Side-chain variants of a minibinder against SixA

The target is the phosphohistidine phosphatase SixA: MKLWVLRHGEAEPHGSKPHDSERELTANGREEVLRAAANLVGQPLTAIYASPYMRAQQTAQLVRETLGFEPEIRIVEWLTPDTDPDKVAEQLVSVSEALLVSHNPLVGNLLSYLQHGAGYPPERVSTAGLAELKGDELLVGSMTLDSIKHP

The starting binder is: QHIPSAAEEEQKKAELVALEREILAKEDDPKHAKKVKKLRKKALKVRKKLTIEAKARGEYGSASALNV

The predicted pose of the binder on its target:
């Protein structure tokens, strides 16, 4: 079973919008995401989940368009930057072959948590960095990180 | 069964990125509606080719592992 985790593309600077959740992708961020999305073509993806923050939704939409992925993006509160990785792991019980579009620090912490469990340092993931994990199940401390591809 | 090289696959991914970049630049401009339609048809063809080649690569890789 495979899981993909994508950090949103480069976004506008902090403070550029009244609320951080409203910050949008830059032109460079959109380019980064297009390059990352090309790596998902032909993969057995069944669902795309995204944080409600604008930059994550924009990232997910670009991926959806690049793949020609017909199902609607699932906007979920458990992919926000400050979400505890164990809350994500609880949600993954009902998830299969999916892309999660989210933010640091959650992305780095989640990748480490799924591989090793608690107490390990986060993985380093650039904007539009695409991680691929595999395992028999999407279980904490049991998954293998196959790659992180940076745009 | 043709199994494309990593370089061939990367070239097609770069082609898809270039097409999607042009679509994004033009999709909201009614003066380019016909061009955007053509670009989307091209992008679909590239996507289908990458999908077929990815499946062939996986099938070939799996068969080789089982036969070793």
């Amino acid at each position: 079973m495979k899981l993909w985790v994508l950090r949103h593309g480069e976004a506008e600077p902090h403070g550029s919008k009244p609320h951080d959740s409203e910050r949008e992708l830059t032109a460079n961020g959109r380019e980064e995401v297009l390059r990352a999305a090309a790596n998902l073509v032909g993969q057995p993806l069944t669902a795309i989940y995204a944080s409600p923050y604008m930059r994550a939704q924009q990232t997910a939409q670009l991926v959806r368009e690049t793949l020609g992925f017909e199902p609607e993006i699932r906007i979920v509160e458990w992919l926000t930057p400050d979400t505890d990785p164990d809350k994500v792991a609880e949600q993954l019980v009902s998830v299969s072959e999916a892309l999660l579009v989210s933010h640091n620090p959650l992305v780095g912490n989640l990748l480490s948590y799924l591989q090793h469990g608690a107490g390990y340092p986060p993985e380093r993931v650039s904007t539009a960095g695409l991680a691929e994990l595999k395992g028999d199940e999407l279980l904490v401390g049991s998954m293998t990180l196959d790659s992180i591809k940076h745009p | 069964q043709h199994i494309p090289s990593a370089a061939e696959e990367e070239q097609k991914k770069a082609e898809l990125v270039a097409l999607e970049r042009e679509i994004l630049a033009k999709e909201d401009d009614p003066k380019h509606a016909k061009k955007v339609k053509k670009l989307r048809k091209k992008a679909l063809k590239v996507r289908k080719k990458l999908t077929i080649e990815a499946k062939a690569r996986g099938e070939y890789g799996s068969a080789s592992a089982l036969n070793v």

All structures and binding outcomes described here are computational predictions, and none has been measured experimentally.

The first candidate mutates binder lysine 13 to histidine, which is predicted to be deleterious. In the binder's first helix, Lys13 rests against target Ala38 and hydrogen bonds to target Asn39. The variant has no reliable bound pose, perhaps because the shorter, stiffer histidine cannot reach both partners. The starting design remains the template, the best design so far and the one from which each candidate is made.

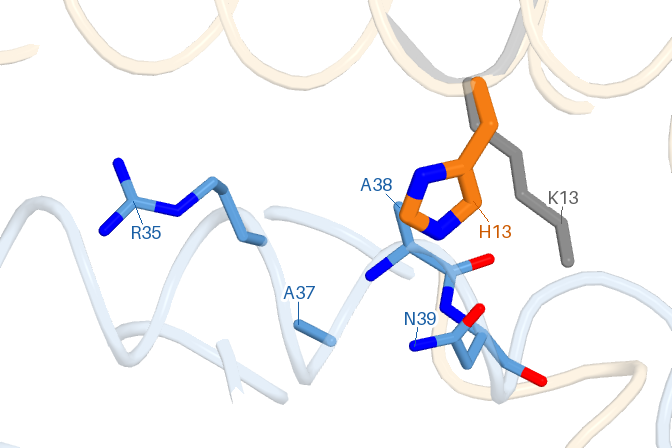
Lysine 13 to histidine, overlaid on the template pose, with the old side chain gray, the new one orange, and target Arg35, Ala37, Ala38 and Asn39 blue. In every panel, a dashed line is a polar contact in that particular model; only those that persist from model to model count as bonds in the text.

Changing arginine 47 to lysine, in the binder's second helix, is expected to hurt. Arg47 hydrogen bonds to the backbone of target Thr66 and lies against target Leu67. Lysine keeps the positive charge, yet the binder's placement is uncertain, suggesting that the reach and shape of the guanidinium group matter.

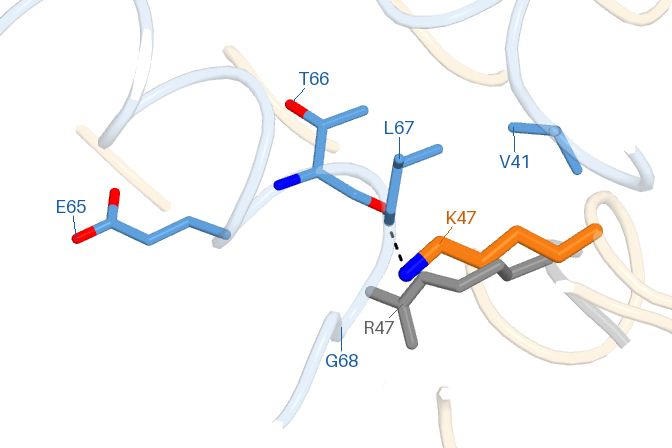
Arginine 47 to lysine, with target Val41, Thr66 and Leu67.

Mutating binder leucine 50 to arginine is predicted to be deleterious. Leu50, on the second helix, makes a nonpolar contact with target Val41. No dependable pose emerges with arginine, whose charged end is probably a poor partner for valine.

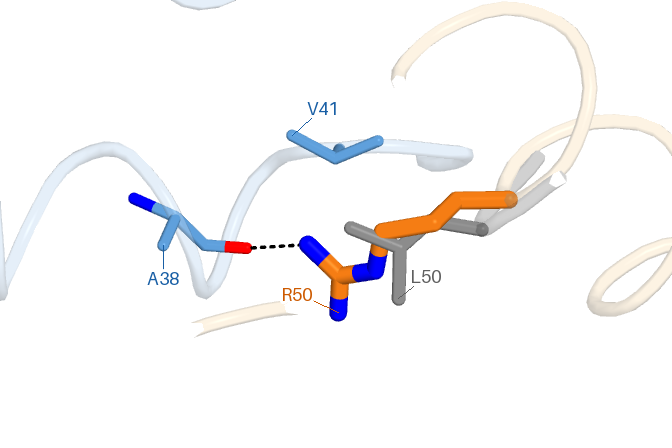
Leucine 50 to arginine, beside target Ala38 and Val41.

The next candidate changes binder arginine 21 to glutamate and is expected to hurt binding. From the first helix, Arg21 leans on target Glu31 and forms a salt bridge with it. The variant's contacts are unresolved, but glutamate would plausibly turn that attraction into repulsion.

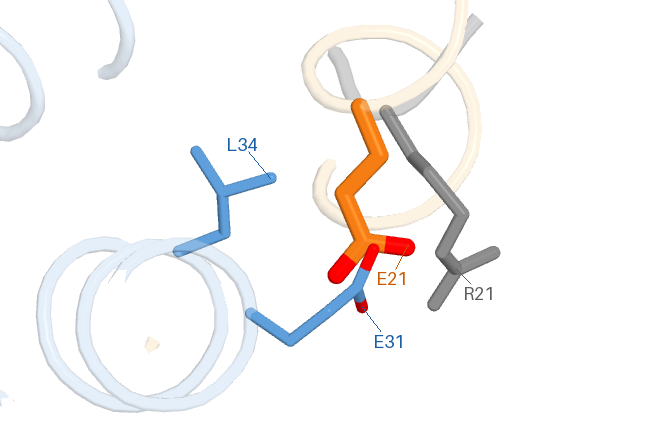
Arginine 21 to glutamate, overlaid on the template pose, with target Glu31 and Leu34.

For binder arginine 21 to glutamine, the predicted effect is also deleterious. Glutamine is uncharged and should not repel target Glu31, but it too leaves the pose in doubt. Together, the two substitutions suggest that the salt bridge or the long side chain behind it is worth keeping.

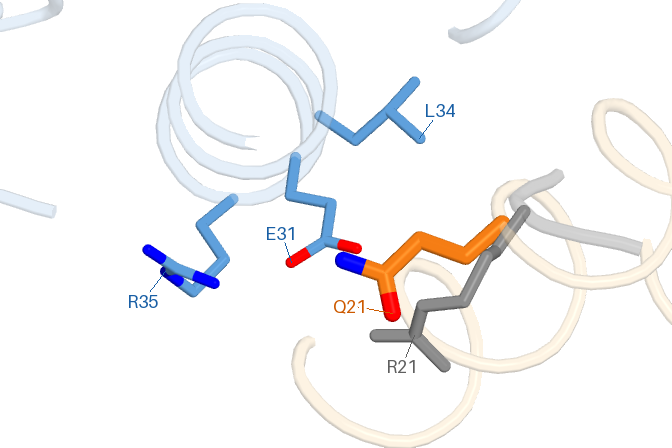
Arginine 21 to glutamine, with target Glu31, Leu34 and Arg35.

Binder valine 17 to tryptophan is expected to hurt. Val17 sits on the first helix against Leu34 and Arg35 of a target helix. With tryptophan the complex is poorly defined, possibly because a bulky indole ring does not fit where the two helices meet.

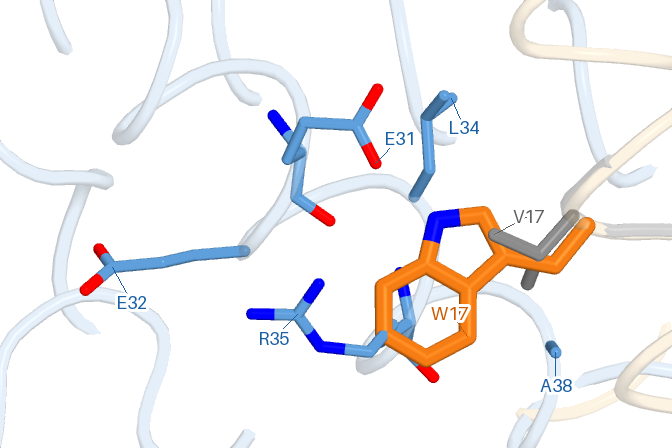
Valine 17 to tryptophan, overlaid on the template pose, near target Glu31, Leu34, Arg35 and Ala38.

Mutation of binder lysine 13 to isoleucine is predicted to be deleterious. Isoleucine could in principle cover target Ala38, but its side chain cannot replace the hydrogen bond to target Asn39. As with histidine, no trustworthy pose results, so this position may need length and flexibility as well as a polar tip.

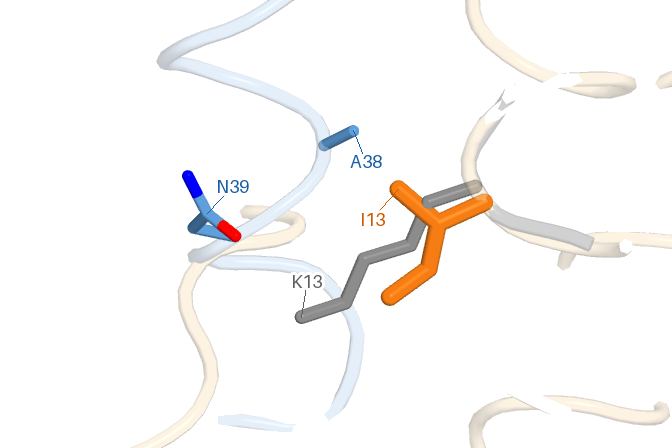
Lysine 13 to isoleucine, overlaid on the template pose, with target Ala38 and Asn39.

Changing leucine 24 to tyrosine, in the binder's first helix, is expected to hurt. Leu24 meets target Leu34 and Leu62 in a small aliphatic cluster. The variant cannot be placed reliably, and a likely reason is that tyrosine is too large or too polar for this patch.

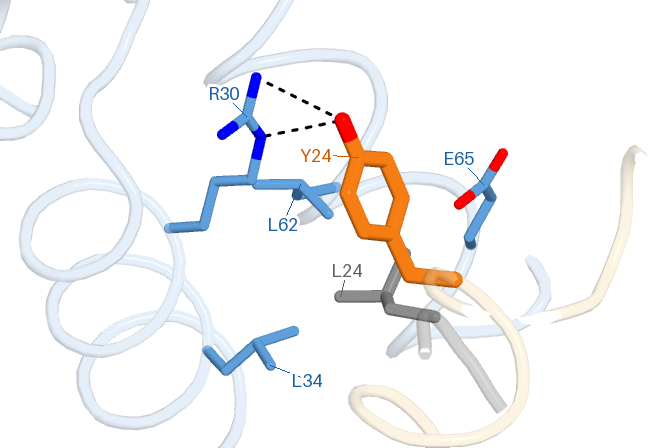
Leucine 24 to tyrosine, with target Arg30, Leu34, Leu62 and Glu65.

Binder glutamate 53 to alanine is predicted to be strongly beneficial. Neither residue at this second-helix position keeps a steady contact with the target, so the contacts do not explain the gain. Alanine may stabilize the helix, or the loss of a negative charge may help indirectly. This candidate becomes the template.

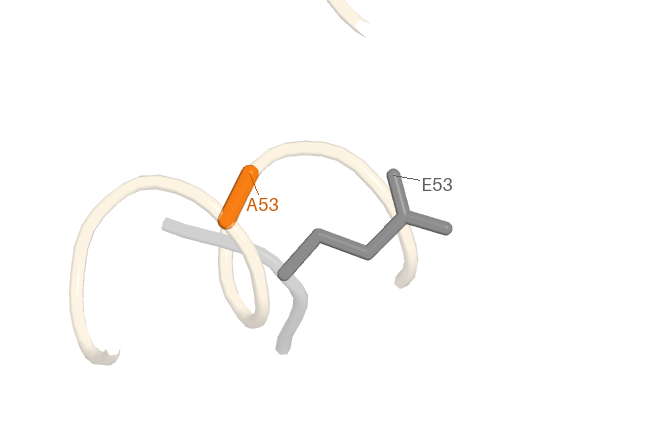
Glutamate 53 to alanine, with no target residue near enough to draw.

On the new template, binder leucine 50 to tyrosine is expected to hurt considerably. In the template Leu50 still touches target Val41, whereas the tyrosine variant has no well-defined pose. Since both arginine and tyrosine fare worse, this target loop appears to prefer a moderately sized aliphatic partner.

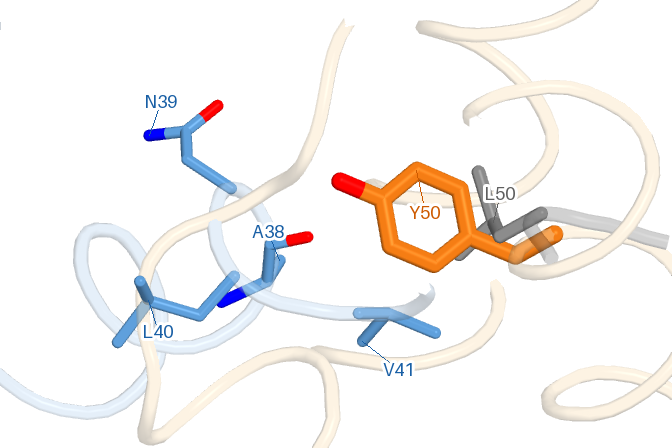
Leucine 50 to tyrosine, overlaid on the template pose, with target Ala38, Asn39, Leu40 and Val41.

The mutation of binder threonine 51 to asparagine is predicted to be strongly deleterious. Thr51, on the second helix, fits against Gly42 in the same target loop. With asparagine the binding mode becomes uncertain. Glycine offers only backbone to pack against, and the compact, branched threonine may match that surface better than an amide does.

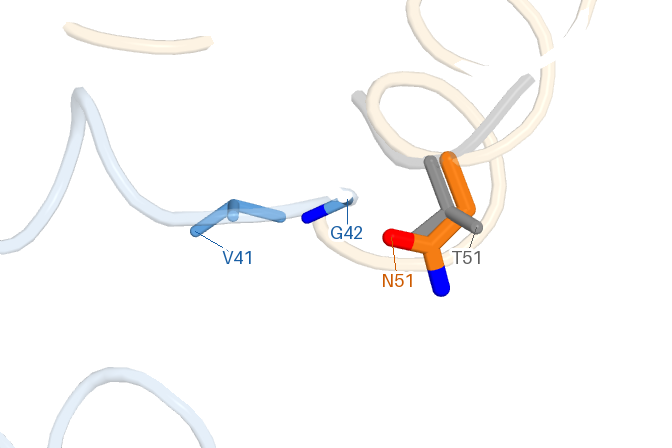
Threonine 51 to asparagine, beside target Val41 and Gly42.

Changing leucine 44 to arginine, also in the binder's second helix, is expected to help. Neither side chain consistently touches the target, leaving no direct interaction to account for the result. A more polar surface or a more positive net charge could contribute. Arg44 joins Ala53 in the template.

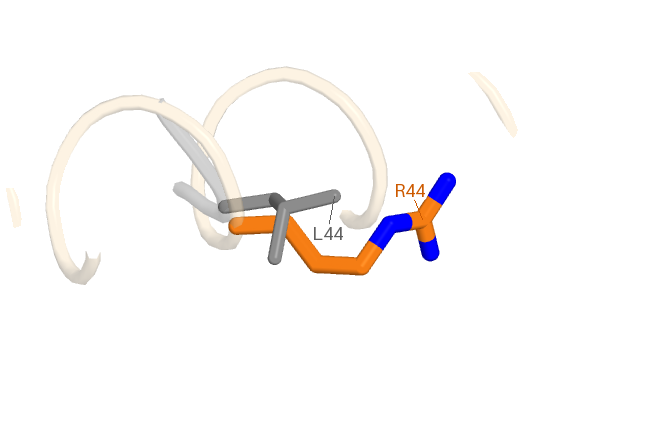
Leucine 44 to arginine, with no target residue within drawing range.

With binder valine 17 to lysine, the predicted effect is strongly deleterious. The fit of Val17 against target Leu34 and Arg35 gives way to an unresolved pose. Lysine may be too long for the space, and it would bring a positive charge close to that of Arg35.

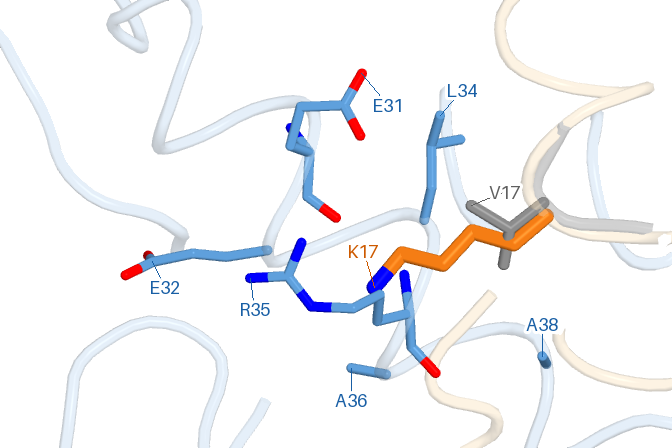
Valine 17 to lysine, overlaid on the template pose, near target Glu31, Leu34, Arg35 and Ala38.

Mutating binder arginine 47 to asparagine is predicted to be strongly deleterious. In the current template, Arg47 lies against target Val41 and Leu67 and hydrogen bonds to the backbone of target Thr66. The variant has no settled placement, and asparagine is probably too short to span these partners. Given the lysine result, neither a positive charge nor a hydrogen bond donor seems sufficient without arginine's geometry.

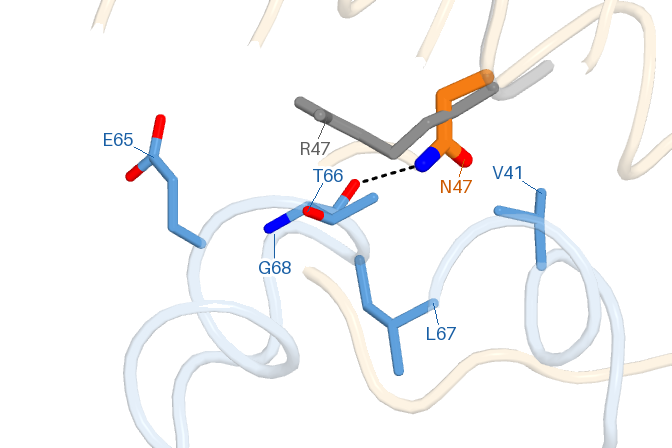
Arginine 47 to asparagine, with target Val41, Thr66 and Leu67.

Binder valine 17 to tryptophan, now made on the template carrying Arg44 and Ala53, is expected to hurt greatly. Once again, valine's contacts with target Leu34 and Arg35 are exchanged for an uncertain placement. The improved background does not rescue tryptophan, which is consistent with a local limit on size.

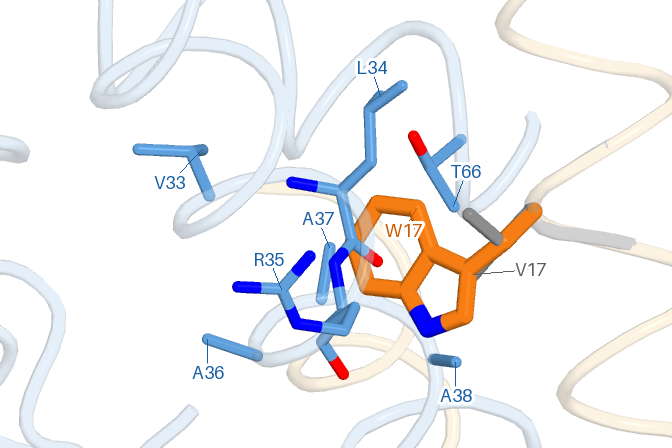
Valine 17 to tryptophan, overlaid on the template pose, near target Leu34, Arg35, Ala38 and Thr66.

Changing glutamate 20 to methionine, in the binder's first helix, is predicted to be strongly beneficial. In the template, Glu20 rests only against target Thr66. Met20 keeps that contact and also reaches target Leu34 and Glu65. Its flexible, nonpolar side chain probably extends the hydrophobic patch that binder Val17 and Leu24 form around target Leu34, and it may also help by removing a negative charge near target Glu65. This candidate becomes the template.

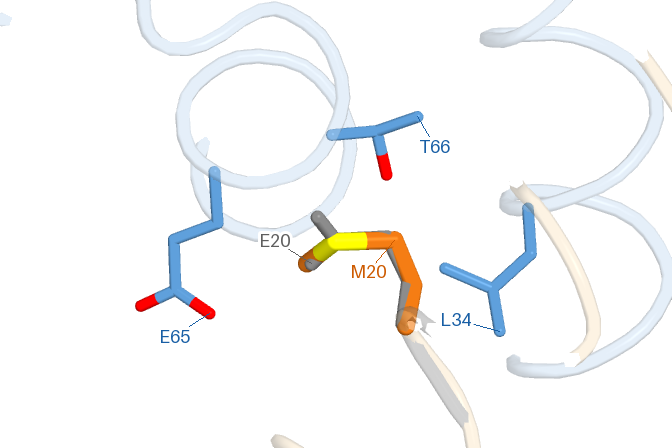
Glutamate 20 to methionine, with target Leu34, Glu65 and Thr66.

The best design overall combines glutamate 53 to alanine, leucine 44 to arginine and glutamate 20 to methionine. It is predicted to bind far better than the starting design, and its interface is modelled with confidence.

Its sequence is: QHIPSAAEEEQKKAELVALMREILAKEDDPKHAKKVKKLRKKARKVRKKLTIAAKARGEYGSASALNV

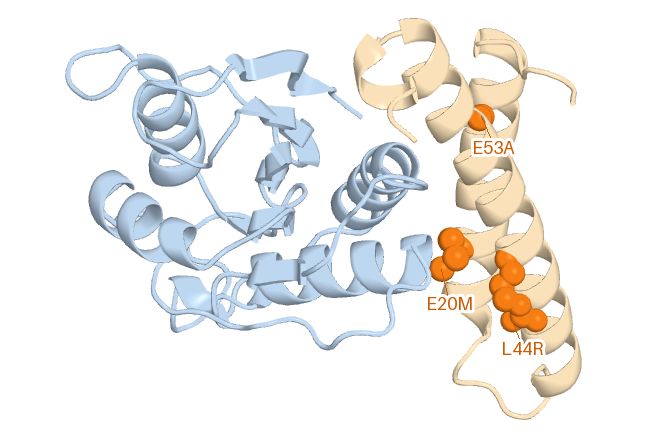
The whole final complex, with the target pale blue, the binder pale orange, and the mutated side chains Met20, Arg44 and Ala53 as orange spheres.

Against SixA, the predictions favor a binder whose first helix covers target Leu34 with nonpolar side chains: a compact valine at position 17, a flexible methionine at 20, and a leucine at 24 that also meets target Leu62. Binder Leu16, which no candidate varies, adds a contact with target Thr66. Long basic side chains are preferred at the edges of this patch, where binder Lys13 hydrogen bonds to target Asn39 and binder Arg21 forms a salt bridge with target Glu31.

On the second helix, the predictions favor arginine at position 47 to reach the backbone of target Thr66, leucine at 50 against target Val41, and threonine at 51 against target Gly42. Arginine at 44 and alanine at 53 are also preferred, although neither makes a steady contact. The binder substitutions to avoid, according to these predictions, are large aromatic rings at 17, 24 and 50, long positive side chains at 17 and 50, asparagine at 51, and shorter replacements for the basic residues at 13, 21 and 47.